# Designing a minibinder for the zinc uptake regulation protein

The target is the zinc uptake regulation protein of Gammaproteobacteria.

Target sequence: MTYHAQKDSVRNLSMTTQKVERVITHAKDRCMQSGARLTPKRETLLALLVTADKPLSPYELVDQYNATTDARMPANSAYRILDFLVGIDLVHKLRSVNKYIACSHITCDHDHAIPQFLICRECSRVNEIMVDEALIKALHNSVADAGYSLMNSHLEIDCLCDRCTK

Starting binder: GLSLEEKERELFRTLKKELSPGKYVVLRQIVKKLRREGQEEKIEKFMKKYLKALAQKPSKAERKKIVEEAIEYLFSPRGQ

This is the structural model for those sequences.
């Protein structure tokens, strides 16, 4: 892309603001449905994950929280909030790298297209793809035919990205 | 008085009280990116404008408008 970088940076920030606002609105509704509250700390951590350009470890998230809020969040508080956000499907834990990423489909929450996570094992880039419901159903049926139940709606797939294969 | 760094800290402390947590995060990320791009003068103008407006002890509605205008200024293209 050979655009004007400054213009793109400002436009990207504006789009990020709109995304964060929509995500927070949806998150409040989901919390209410589960009998919980999106507290200021929960909202702040979710917003940090939404605005991040990469998955964050709990320690990276605490560092960003403290830098942003001029506060001092204990690590155990971050783990509890992350567990909460994962439990209501606002955040995904990427177990293979022990990092967290905001769900890119929080506002559209459809089961007909389920995201899968592609993790480049050379550069650590993570990308999310939408896989057709028919393919996911076929995977589920194959797992069931083998006598197992698929416990996760998404997979972490070890890959090499185009940059690392060239 | 206060140093520029101390004035900045006080300003963000005030904005944290007036913005939702999500908007506050986005504001801090915008300022961080502007500093990386070398636009310190834009950040300083934002701070002076907001501090000047707040010194006039605006009403609640006026404060909301001032905050919205300040955020829009930070989003504006460089060279405005």

All structures and effects described here are computed predictions, and none was measured by experiment.

## Binder helices 2 and 4

What follows from mutating the binder's tyrosine 24 to lysine, valine 25 to alanine and phenylalanine 75 to asparagine? Tyr24 hydrogen-bonds to the backbone of target Thr68, Val25 rests on target Thr44, Ala47 and Leu48, and Phe75 on target Leu13, Ser14 and Thr17. The variant is predicted to destabilize the complex greatly and has no reliable placement. Lost nonpolar packing is a plausible cause, though no single mutation can be blamed.

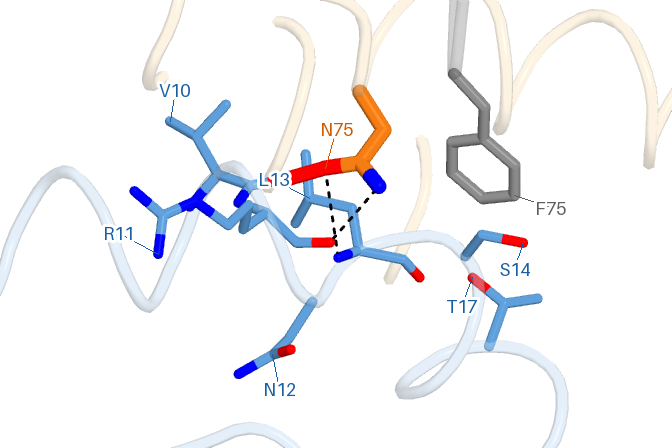
Phenylalanine 75 (gray) to asparagine (orange), with target residues including Leu13, Ser14 and Thr17 in blue. Here and below, any dashes link polar atoms that lie close in one sampled model; the discussion ignores those that don't recur across predictions.

How about phenylalanine 75 to glutamate alone, removing the ring from that same target patch? This is predicted to stabilize the complex, and the variant becomes the parent sequence, on which further mutations are made. Glu75 still meets target Leu13 and hydrogen-bonds to target Thr17, perhaps satisfying a hydroxyl that the ring could only cover.

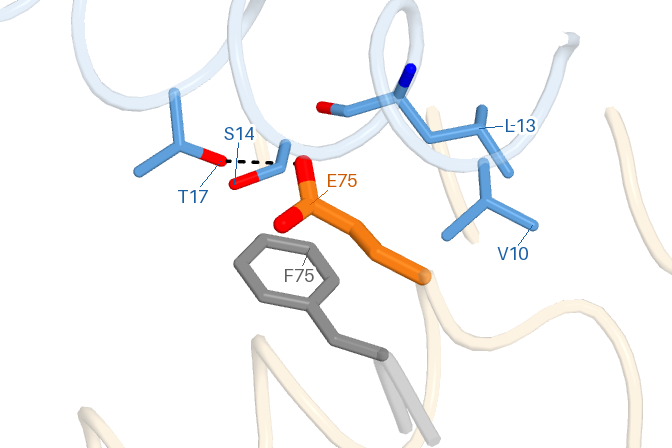
Phenylalanine 75 to glutamate, beside target Val10, Leu13, Ser14 and Thr17.

What does glutamine 29 to histidine do in helix 2? Gln29 only grazes target Leu48, Thr51, Gln64 and Thr68. The prediction is a more stable complex, so His29 is kept. Its ring settles against target Thr51, possibly fitting better than a flexible amide. The gain comes even though binder Lys23 loses its salt bridge to target Glu21.

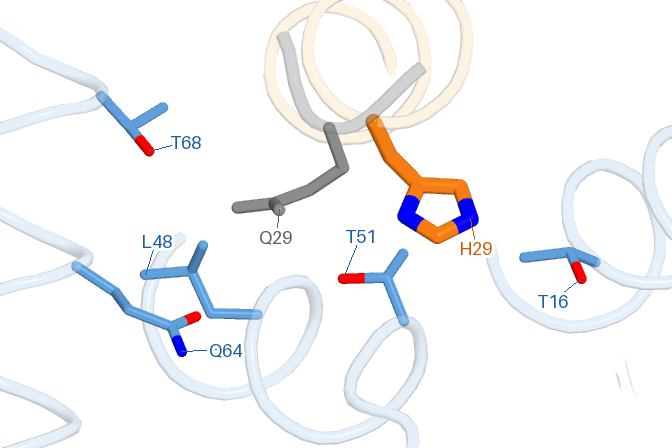
Glutamine 29 to histidine, near target Leu48, Thr51, Gln64 and Thr68.

## The start of helix 2 and the loops

What happens on changing glycine 22 to alanine? Gly22 hydrogen-bonds through its backbone to target Glu43. Alanine is predicted to stabilize the complex and joins the parent sequence. The bond survives, and the new methyl lies against target Ile24 and Glu43. It probably fills a small gap, and alanine also favors a helix more than glycine does.

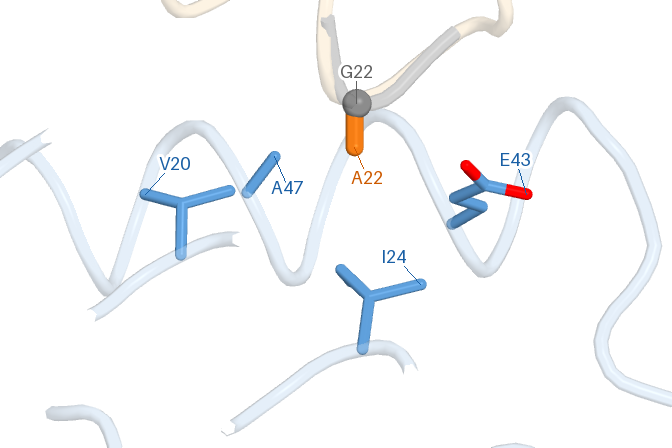
Glycine 22 to alanine, among target Val20, Ile24, Glu43 and Ala47.

And next door, proline 21 to arginine? Pro21 sits against target Pro40 and Glu43. A large destabilization is predicted, with no dependable binding arrangement. Proline's compact ring may both fit this surface and shape the start of the helix, which a long, flexible side chain would do poorly.

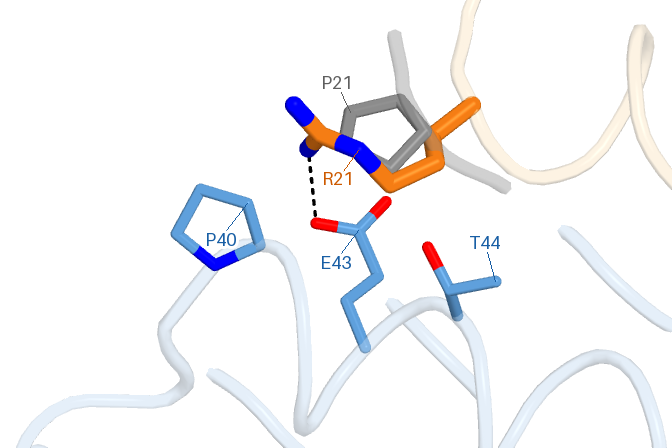
Proline 21 to arginine, with target Pro40, Glu43 and Thr44.

What of serine 20 to tryptophan, glutamate 37 to glutamine and proline 77 to asparagine together? Loop residue Ser20 brushes target Glu43, Glu37 in helix 2 has no regular partner, and loop residue Pro77 leans on target Val10. The combination is predicted to destabilize the complex severely. Trp20 only skims target Lys28 and Glu43, while Gln37 and Asn77 hold no lasting contact. Binder Lys23 regains its salt bridge, but binder Glu75 stops packing against target Thr17. Lost packing may contribute, although the mutations cannot be separated.

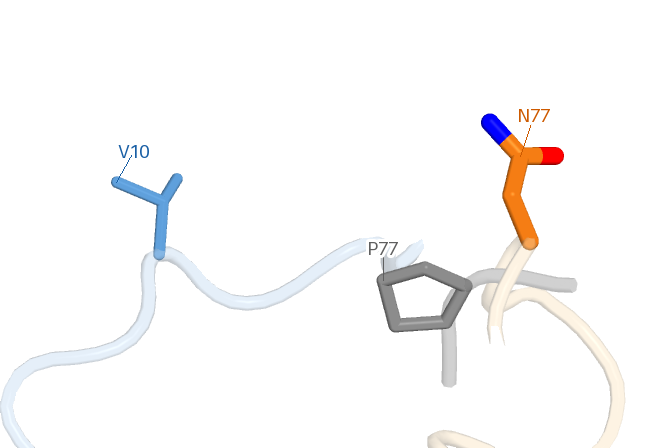
Proline 77 to asparagine, beside target Val10.

## The middle of helix 2 and position 75

How does the binder respond to arginine 9 to asparagine, valine 25 to aspartate and glutamate 75 to lysine? Arg9 in helix 1 has no steady partner, Val25 contacts target Thr44, Ala47 and Leu48, and Glu75 bonds to target Thr17. The modelled complex is far less stable, and the binder finds no convincing position. A carboxylate pressed into the largely nonpolar Val25 site is a likely culprit, but it is not tested alone.

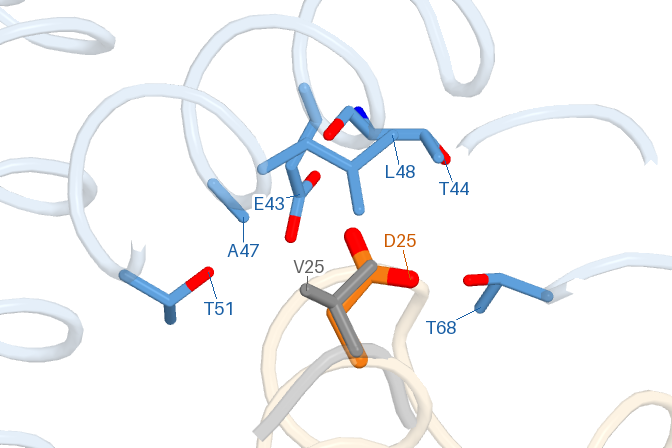
Valine 25 to aspartate, laid onto the parent's pose near target Thr44, Ala47 and Leu48.

What comes of pairing histidine 29 to arginine with glutamate 75 to phenylalanine? His29 lies on target Thr51, and Glu75 bonds to target Thr17. The pair is predicted to destabilize the complex and is dropped. Arg29 hydrogen-bonds to target Thr51, Gln64 and the Leu48 backbone, binder Glu37 bonds to target Ser9, and Phe75 merely rests on Thr17. Undoing the earlier gain at 75 could explain the loss, so arginine's own effect is unknown.

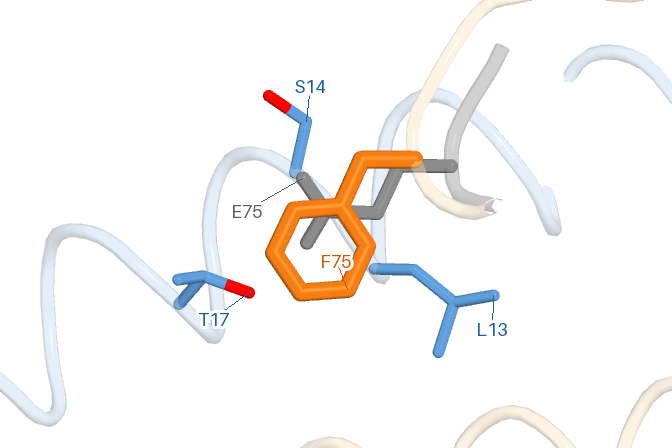
Glutamate 75 to phenylalanine, facing target Leu13, Ser14 and Thr17.

## Positions 22, 23 and 47

What is the effect of alanine 22 to histidine? Ala22 touches target Ile24 and Glu43, with a backbone bond to the latter. Predicted stability is essentially unchanged, and alanine stays. His22 retains these contacts, reaches target Val20, and adds hydrogen bonds to target Glu21 and Glu43. These may only repay the cost of shielding polar groups from water.

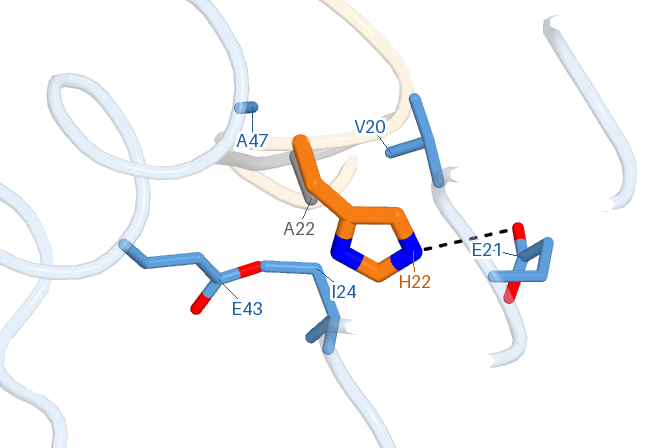
Alanine 22 to histidine, among target Val20, Glu21, Ile24 and Glu43.

Does methionine 47 to valine matter? Met47, in helix 3, has no sustained contact with the target. The mutation is predicted to leave the complex about as stable and is not adopted. Val47 also stays off the interface, which probably explains the indifference.

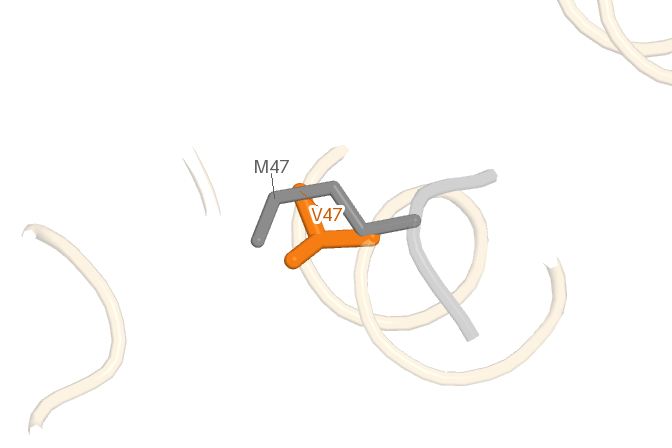
Methionine 47 to valine, with no target residue close enough to be drawn.

How does alanine 22 to leucine fare, where the methyl meets target Ile24 and Glu43? It is predicted to destabilize the complex sharply. Leu22 touches Ile24 but loses the backbone bond to Glu43, and the binder shifts. Binder Pro21 leaves target Pro40, and binder Lys16 moves from target Thr69 to Ala67 and Asp70. Since histidine is tolerated, size alone seems insufficient as a reason; a branched side chain that cannot bond to the nearby glutamates may fit poorly.

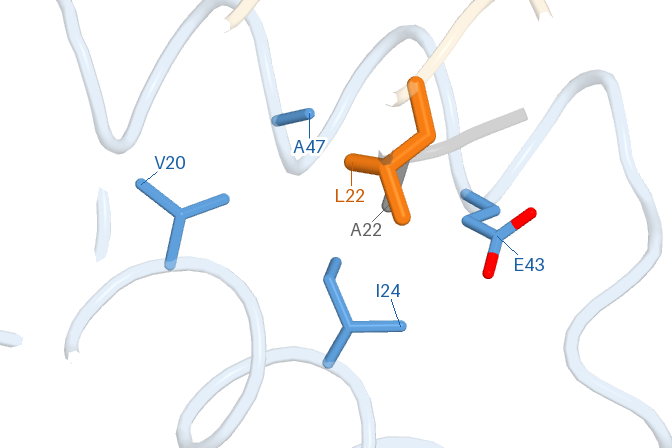
Alanine 22 to leucine, among target Val20, Ile24, Glu43 and Ala47.

What about lysine 23 to arginine? In the parent sequence, Lys23 hardly reaches target Glu21. The prediction is neither stabilizing nor destabilizing, so lysine remains. Arg23 forms a salt bridge with Glu21, but such pairs often add little when water competes for both charges.

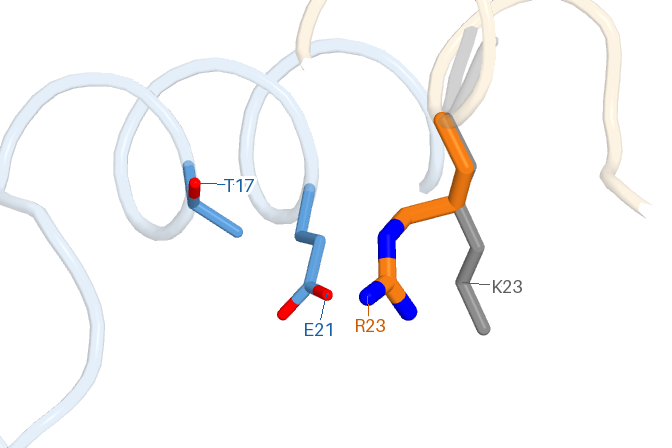
Lysine 23 to arginine, near target Thr17 and Glu21.

And alanine 22 to valine, again next to target Ile24 and Glu43? Destabilization is predicted, though less than with leucine. Val22 contacts target Glu43 and Ala47, but gives up Ile24 and the backbone bond. The binder shifts again, taking its Pro21 off target Pro40 and its Lys16 off target Thr69. Branching close to the backbone probably crowds this spot.

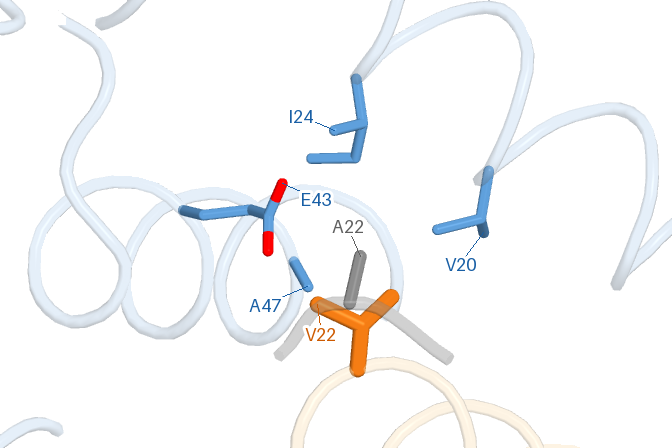
Alanine 22 to valine, among target Val20, Ile24, Glu43 and Ala47.

## Around target Thr68 and Glu43

What results from tyrosine 24 to phenylalanine with valine 67 to alanine? Tyr24 lies on target Thr68 and bonds to its backbone, while Val67 in helix 4 has no steady partner. Together they are predicted to stabilize the complex, and both enter the parent sequence. Phe24 keeps the packing without the bond, and binder Ala67 stays off the interface. The hydroxyl appears dispensable, but either mutation could supply the gain.

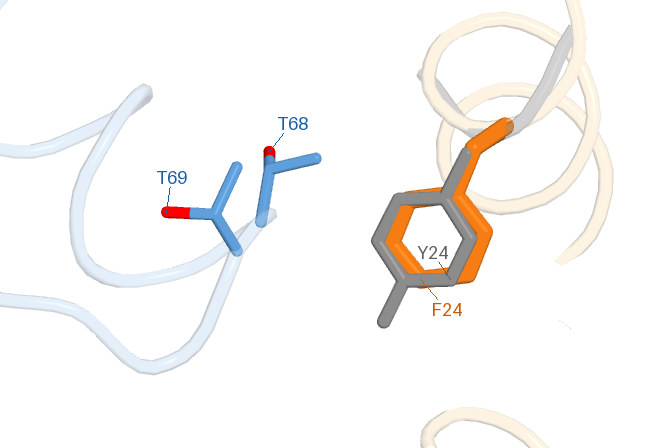
Tyrosine 24 to phenylalanine, beside target Thr68 and Thr69.

How does alanine 22 to leucine behave in this new parent, where Ala22 still meets target Ile24 and Glu43? Once more, a far less stable complex is predicted. Leu22 keeps only Ile24, the backbone bond breaks, and the shifted binder's Pro21 leaves target Pro40 and Glu43. The repeat suggests a local misfit.

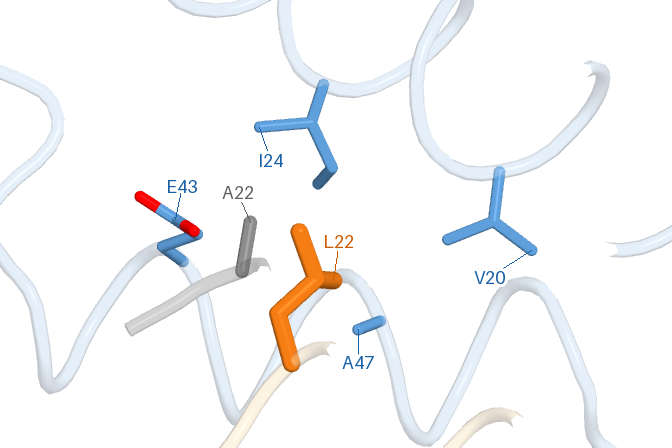
Alanine 22 to leucine, with target Val20, Ile24, Glu43 and Ala47.

## Around target Leu13 and Thr69

What do methionine 47 to isoleucine, glutamate 75 to leucine and arginine 78 to alanine do together? Glu75 touches target Ser14 and bonds to target Thr17, while Met47 and loop residue Arg78 lack regular partners. This variant is predicted to stabilize the complex and becomes the parent sequence. Leu75 nestles against target Leu13 and Ser14, Ala78 grazes target Gln6, Ile47 has no lasting contact, and binder Glu37 now touches target Met1. Leucine may fit this patch better than the larger phenylalanine, making the Thr17 bond unnecessary, but its share of the gain is unknown.

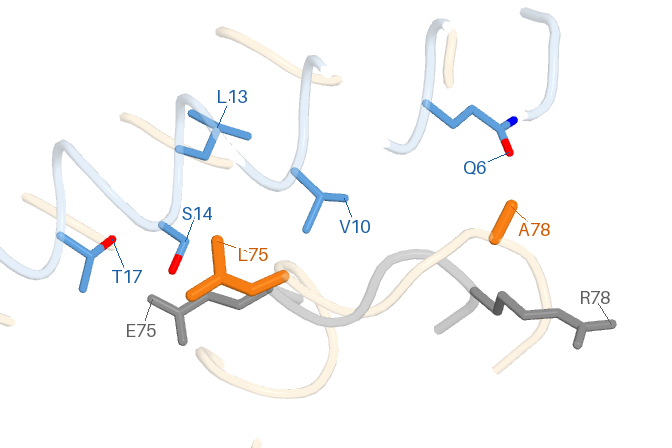
Glutamate 75 to leucine and arginine 78 to alanine, near target Gln6, Val10, Leu13, Ser14 and Thr17.

What happens with lysine 16 to glutamine plus alanine 78 to glycine? Lys16 in helix 1 rests on target Thr69 and bonds to its backbone; Ala78 just reaches target Gln6. Predicted stability hardly moves, and neither mutation is kept. Gln16 only brushes Thr69 and Gly78 loses touch, so either both contacts matter little or the effects cancel.

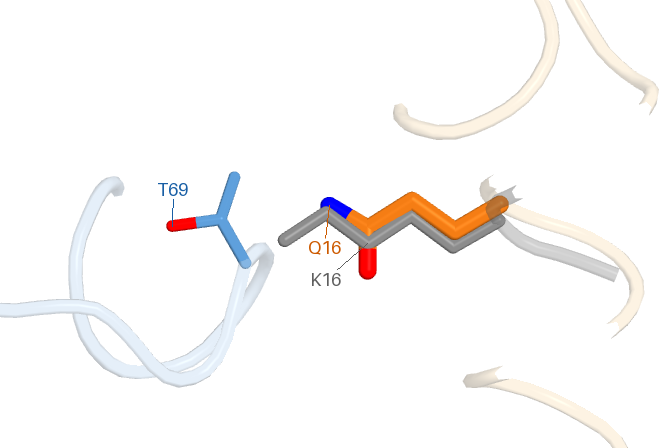
Lysine 16 to glutamine, beside target Thr69.

And lysine 16 to glutamine alone, replacing the residue bonded to target Thr69? Again no appreciable change in stability is predicted, and lysine stays. Gln16 makes only glancing contact, suggesting that the bond contributes little.

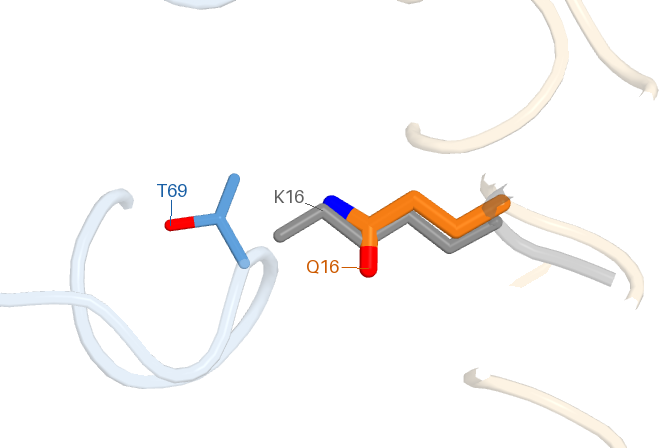
Lysine 16 to glutamine as a single mutation, with target Thr69.

## What this target wants from a binder

The best design carries Ala22, Phe24, His29, Ile47, Ala67, Leu75 and Ala78. Its interface is modelled with confidence, and it is predicted to form a far more stable complex than the starting binder.

Final sequence: GLSLEEKERELFRTLKKELSPAKFVVLRHIVKKLRREGQEEKIEKFIKKYLKALAQKPSKAERKKIAEEAIEYLLSPAGQ

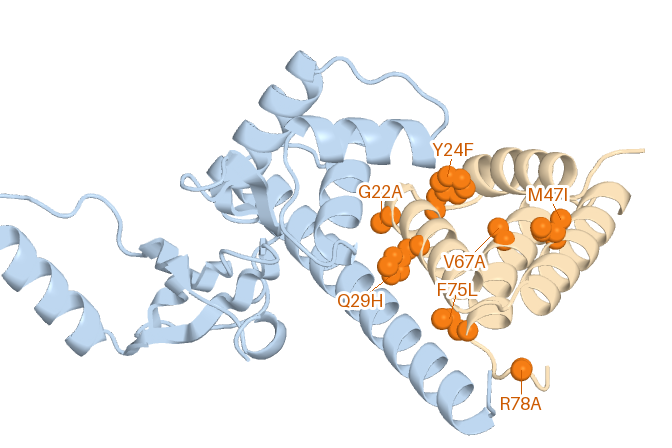
The final complex, with the target pale blue, the binder pale orange and side chains that differ from the start as orange spheres.

Binder helix 2 carries most of the modelled interface. The predictions favor proline at 21, against target Pro40, and alanine at 22, keeping the backbone bond to target Glu43; histidine is tolerated at 22. They also favor histidine at 29, on target Thr51. Less directly, they support an aromatic ring at 24, on target Thr68, and valine at 25, on target Thr44, Ala47 and Leu48.

Several other binder contacts are never mutated: Val26 on target Thr17 and Val20, Arg28 on target Thr68, and Ile30, Lys33 and Leu34 on target Leu13. At 75, the predictions prefer glutamate to phenylalanine, and leucine appears in the best combination.

They argue against arginine at 21 and leucine or valine at 22, and more tentatively against shrinking or charging Val25. Polar contacts from positions 16 and 23 seem to add little. Overall, the predictions favor snug packing that leaves the start of helix 2 in place over extra hydrogen bonds or salt bridges.